Substitutions in a nanobody against a type 12 methyltransferase

The nanobody covered a largely helical surface of its target, methyltransferase type 12, where aromatic side chains lay among acidic ones, and reached onto neighbouring strands and loops. All structures and binding outcomes described here were computed, not measured.

Target sequence: MADKFLDKVYETTGEDATRKLYDEWSESYDAEIAENGYQTPARLARAMAQVSHDLTKPLLDYGCGTGLSGGALKSAGFITIDGADPSTGMLSQARETGHFRNLIELDLSKPLPFQTGDYHAITAIGVISTGAGPASLMDTLMNLLPSGGLFGFSLNDHALEDADYLAGVARLQDAGHLARFKEYGDHLPKMGLKSMIYVFEKK

Starting nanobody: EVQLVESGGGLVQPGRSLTLSCAASGFTVRNTILGWYRQAPGKQRELVAAISRSRTKYADSVKGRFTISRDNAKNSIYLQMNSLRPEDTALYYCAALFIIERYPYWGQGTQVTVSS

In silico complex, binder last:
């Protein structure tokens, strides 16, 4: 599902080569972070920890990238963190960090390899956006959680301007899930970009 | 604010050369993936060349004729286009390809027309 959405986005721009470039040139990611002061992972990790009842329960960091978000989650006190990402280059770097219990390579052409209850917390940091994961990913990831489980995600300024992503948040609320945390704040402050942080508790 | 401003387009005869420029503001080009793209009428936008801190990449159709370069002091990238052909006629865009955003930031484009 997420893979087909990304294919559609790049198909409308005509840029399959662009997607491959992002994946193949992932070493630029750390320099980009360092130069621009990427703040959303730390903000979301702190919010997740603030809301959580038990930091020892397994957490899935969906779209873990090179492991920056896993590092933020570990610093916030989460003990058991698994990471998942479709990029083998990103996962190789994430492994070097030592932040993750397990690292899972995603095949986005297939259903997610997770069962309900495998995780009591899920994060999607910098993943649910126009250029990455579709708004329907909110429903998919929430459905993997047991009652009382926590789903934390970020929406950058581009996603916040898109009716599909706003409708996605509304669907979570309409389904009766409780928004335990909401904060608009810094994302890439040197570029003047912000992000919304949500933490929902599953009904 | 991220901004990209292209310049240097125009009408040229086949076999001639043109240099496109892209001035960036709101970020530094040194550690950013940037690219030149083009879109001919009725065609999909395609990657022509890309540059990062350590790498360059070219579309097969332009290898050996086009060269992408970066000037960190001027916060700019360039596309040197040699041996231009009528099929190079297109609107050329500069783009910043932030991996964090996974969303290209586009300039307004500059027209290149190769015609006798």

Numbering runs sequentially along each chain, without an antibody scheme. Initially, the binder's CDR1 loop met target Glu35, CDR2 gathered around target Trp25, and CDR3 stretched from target Tyr22 to His187 and Met191. Each variant was made from, and compared with, the best design so far, called the baseline.

Relative to the starting baseline, E101R was predicted to bind worse. Binder Glu101 had hydrogen-bonded to target Asn156 and His187 and rested against Leu188. With arginine, no reliable binding pose emerged, suggesting that a long, positive side chain suited these polar partners poorly. Glu101 stayed.

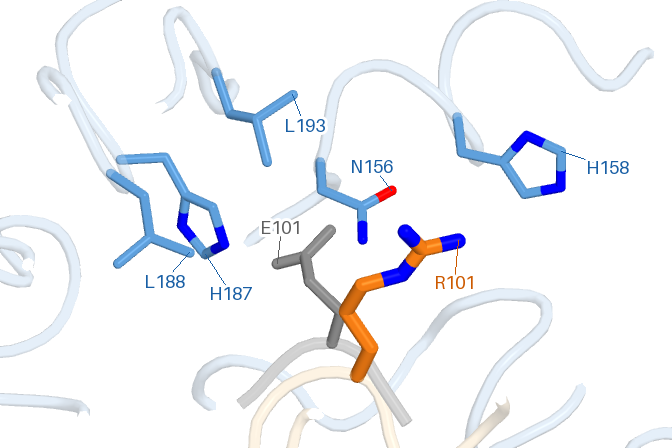
E101R near target Asn156, His187 and Leu188, with the old side chain gray, the new one orange and target residues blue. In every panel, a dashed line is a polar contact in that particular model; the discussion ignores those that don't recur across predictions.

With N31T+F98L, the modelled interaction was reinforced. Binder Thr31 lay against target Glu35, to which Asn31 had hydrogen-bonded, while Leu98 kept phenylalanine's contacts with target Glu32 and Met191. Binder Phe27 gained contact with Met191, and binder Thr28 lost its hydrogen bond to Glu35. Better packing may have outweighed the lost bonds, though neither substitution could be credited alone. The pair entered the baseline.

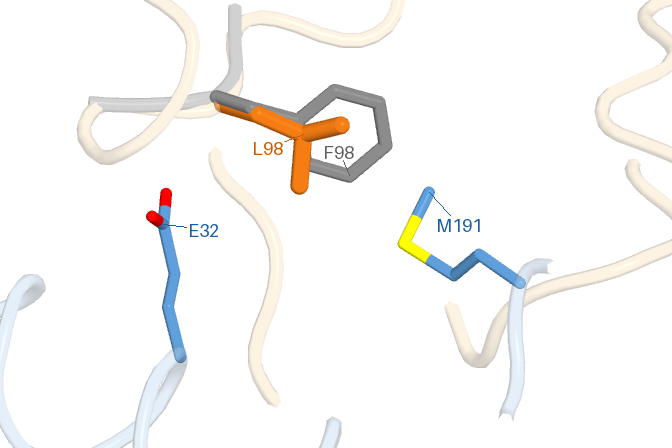
F98L beside target Glu32 and Met191.

In this binder, I100F sharply reduced predicted binding and was dropped. Binder Ile100 had nestled among target Tyr29, Glu32, Ile33, Tyr38 and Leu188, its backbone hydrogen-bonding to Glu32. The variant could not be placed with confidence. Phenylalanine is also hydrophobic, but its broad ring probably fitted this pocket badly.

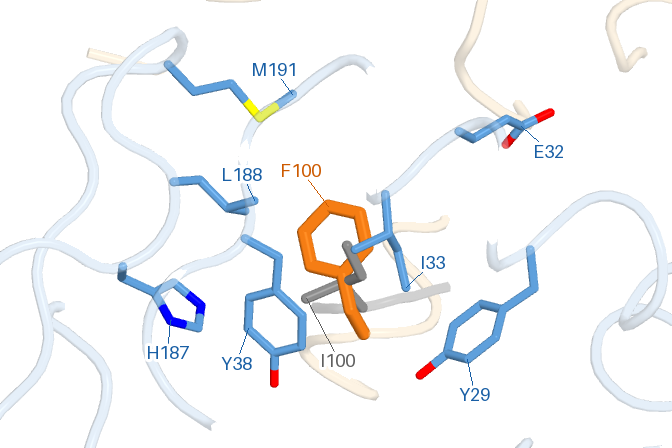
I100F among target Tyr29, Ile33, Tyr38 and Leu188.

When the binder took on F27M, its predicted engagement was roughly preserved. The Phe27 ring in CDR1 had leaned on target Met191, which the new methionine only grazed, so that contact apparently mattered little. The baseline kept Phe27.

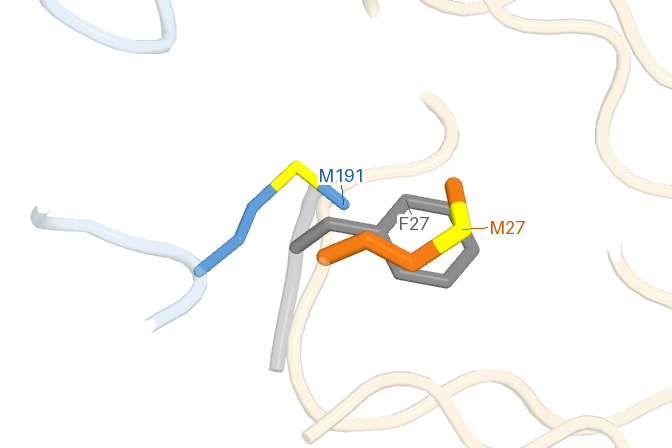
F27M beside target Met191.

L98P yielded a binder expected to grip about as firmly as the baseline. Proline merely brushed target Tyr22, Glu32 and Met191, whereas leucine had packed against the latter two. Elsewhere, binder Lys57 lost its salt bridge to target Glu24, but new packing, including binder Tyr105 against target Met191, may have compensated. Leu98 was retained.

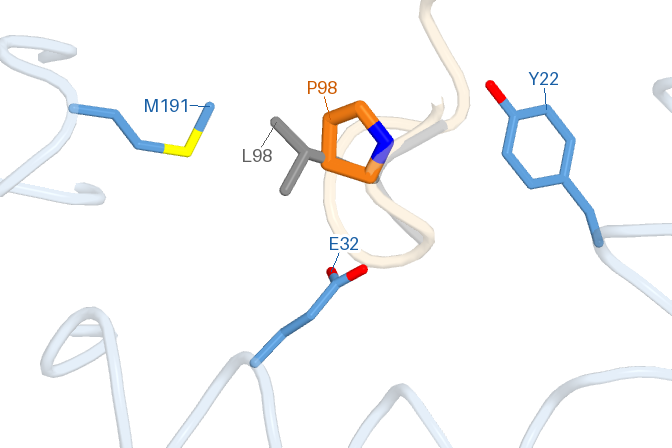
L98P near target Tyr22, Glu32 and Met191.

Against the baseline, I33L+I100A was predicted to bind far worse and was discarded. Binder Ile33 had touched target Trp25 and Ser28, and binder Ile100 had occupied the pocket by target Tyr29. No dependable pose remained. Alanine would probably underfill that pocket, although the change at position 33 could also have contributed.

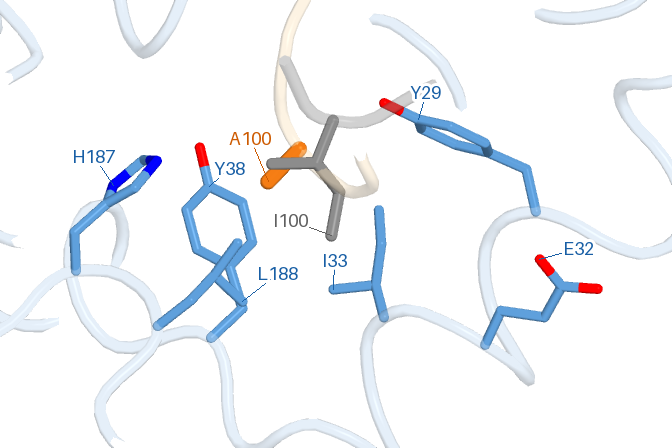
I100A among target Tyr29, Ile33, Tyr38 and Leu188.

With I51T+S52M, the computed interaction was essentially undisturbed. In CDR2, position 51 hardly reached target Trp25 with either side chain. Met52 kept serine's contact with Trp25 and extended to target Glu27 and Ser28, but laying a nonpolar chain against polar groups seemingly earned little. Neither substitution was kept.

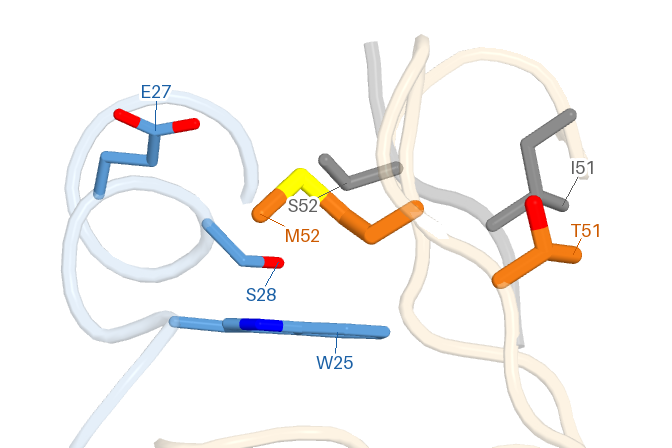
I51T+S52M near target Trp25, Glu27 and Ser28.

In this binder, E101Y+Y103F greatly reduced predicted binding, and both were left behind. Binder Glu101 had hydrogen-bonded to target His187, while binder Tyr103 lay against target His158 and bonded through its backbone to target Tyr22. The variant had no trustworthy pose. Losing the acid at 101 was a plausible cause, as with E101R, but could not be separated from losing the hydroxyl at 103.

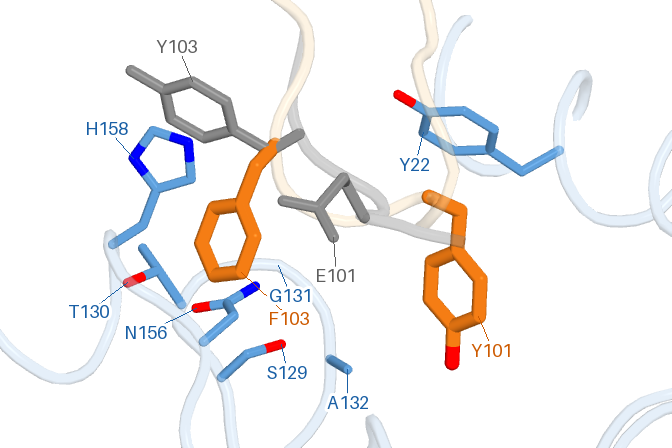
E101Y+Y103F laid onto the earlier design's pose, near target Tyr22, Asn156 and His158.

When the binder took on T28K+R55A, its modelled engagement was severely impaired. Binder Thr28 had touched target Glu35, while binder Arg55 had lain against target Trp25 and formed a salt bridge with Glu27. Alanine could fill neither of arginine's roles, but with two substitutions and an uncertain pose, the cause remained open. The baseline stood.

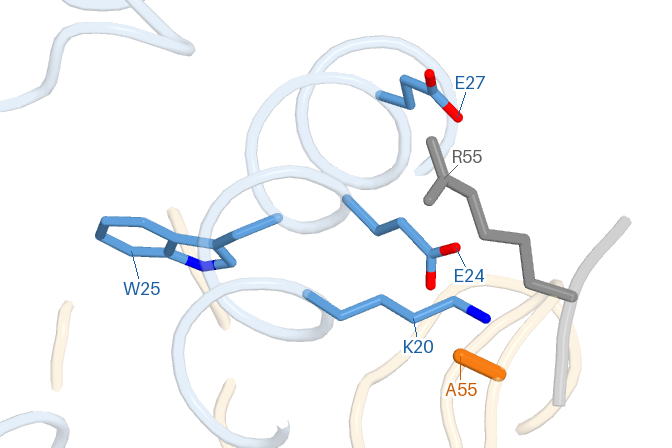
R55A near target Glu24, Trp25 and Glu27.

S52N yielded a binder predicted to grip more firmly, and it became the baseline. Like serine, binder Asn52 sat against target Trp25, but it added hydrogen bonds to target Glu27 and Ser28. Binder Arg55 also gained one to the backbone of target Glu24. The amide probably supplied the reach that serine lacked and the polarity that methionine lacked.

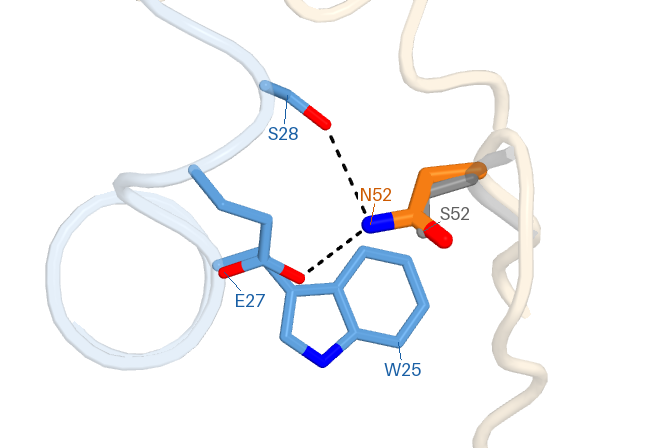
S52N beside target Trp25, Glu27 and Ser28.

Relative to that baseline, E101D was predicted to bind better and was adopted. Binder Glu101 had hydrogen-bonded to target His187 and touched Leu188, whereas aspartate bonded to and packed against both Asn156 and His187 of the target. Shortening the side chain by one carbon apparently positioned the same charge more favorably.

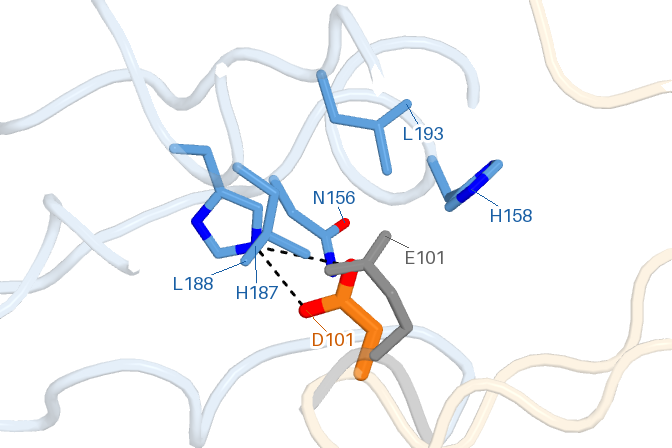
E101D near target Asn156, His187 and Leu188.

With I51L+L98N, the predicted interaction was reinforced, and both were carried forward. Binder position 51 still only skimmed target Trp25, and Asn98 gave up leucine's close packing against target Glu32, Leu188 and Met191. Elsewhere, binder Thr32 gained a hydrogen bond to target Glu32 as the backbones of binder Ile99 and Ile100 lost theirs. A salt bridge formed between binder Arg45 and target Glu15, while that between binder Lys57 and target Glu24 disappeared. These exchanges did not clearly explain the gain.

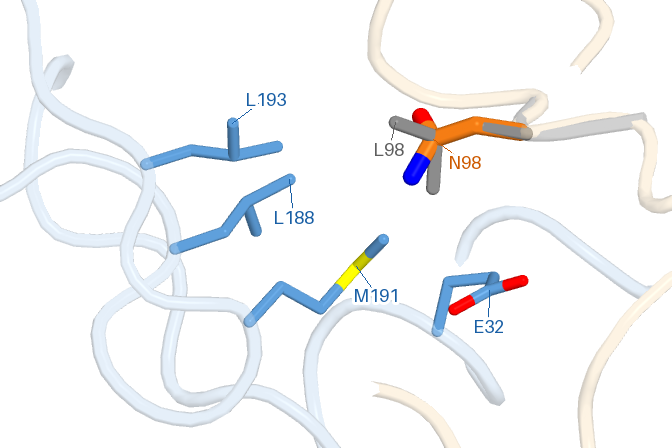
L98N near target Glu32, Leu188 and Met191.

In this binder, Y103K reduced computed binding drastically. Lysine still touched target His158, but the backbone hydrogen bond to target Tyr22 was gone, as were several CDR1 contacts, and new salt bridges elsewhere did not make up the difference. The aromatic ring may have helped hold CDR3 in position. Tyr103 stayed.

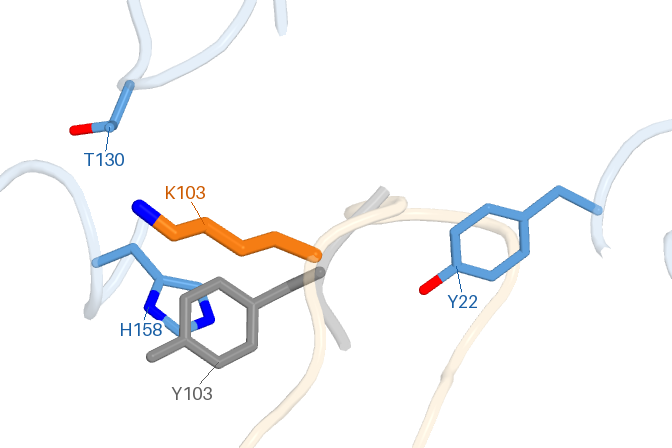
Y103K near target Tyr22, Thr130 and His158.

When the binder took on G26N+I99V, its predicted engagement was impaired, so neither was kept. Binder position 26 remained at the fringe of target Lys190 and Met191, and Val99 touched the same target residues as isoleucine: Tyr22, Ser28, Tyr29 and Glu32. The smaller valine may have fitted less snugly, but the contacts did not settle the cause.

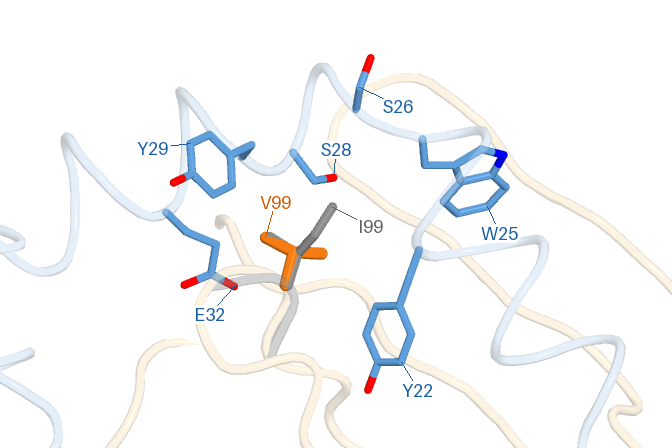
I99V among target Tyr22, Ser28, Tyr29 and Glu32.

R55Q yielded a binder expected to grip less firmly, and it was set aside. Glutamine stayed against target Trp25 and hydrogen-bonded to it, but lost arginine's salt bridge to target Glu27 and its bond to the backbone of target Glu24. Binder Asn52 also lost its bond to Glu27. This acidic patch seemed to prefer a positive partner.

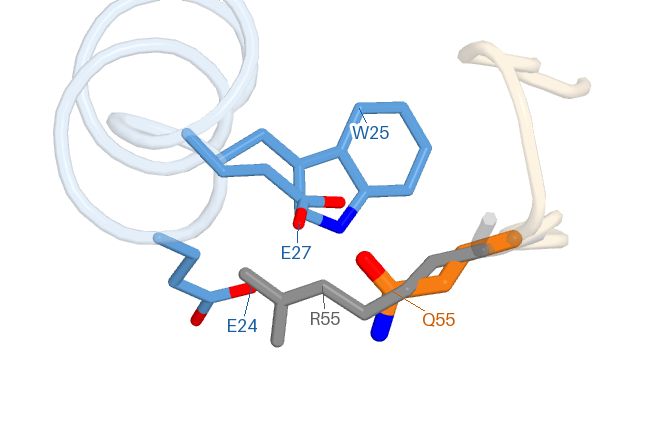
R55Q beside target Glu24, Trp25 and Glu27.

The best design overall carried N31T+I51L+S52N+F98N+E101D. It had a confidently modelled interface and was predicted to bind far better than the starting nanobody.

Final sequence: EVQLVESGGGLVQPGRSLTLSCAASGFTVRTTILGWYRQAPGKQRELVAALNRSRTKYADSVKGRFTISRDNAKNSIYLQMNSLRPEDTALYYCAALNIIDRYPYWGQGTQVTVSS

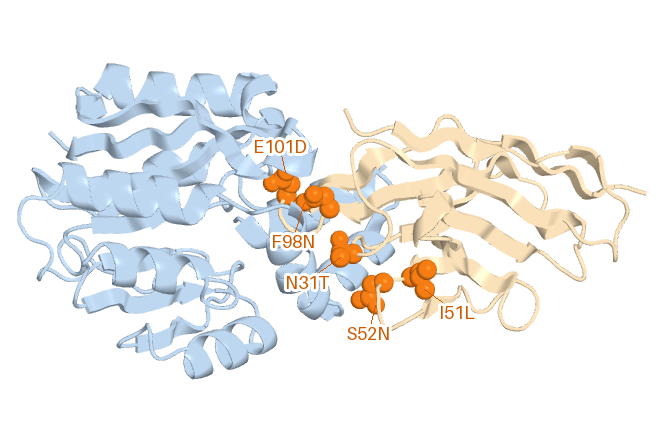
The final complex, with the target pale blue, the binder pale orange and side chains that differ from the start as orange spheres.

For this target, the predictions favored a CDR3 with branched hydrophobic side chains, Ile99 and Ile100, around target Tyr29, a short acid at 101 facing target Asn156 and His187, and tyrosine at 103 against target His158. In CDR2 they favored an amide at 52 and arginine at 55, both covering target Trp25 while bonding to Glu27. Binder positions 27, 51 and 98 were more tolerant. The predictions argued against a bulky ring at 100, a positive charge at 101 or 103, and removing the charge at 55. Less certainly, since those substitutions came in pairs, they also argued against shrinking either CDR3 isoleucine.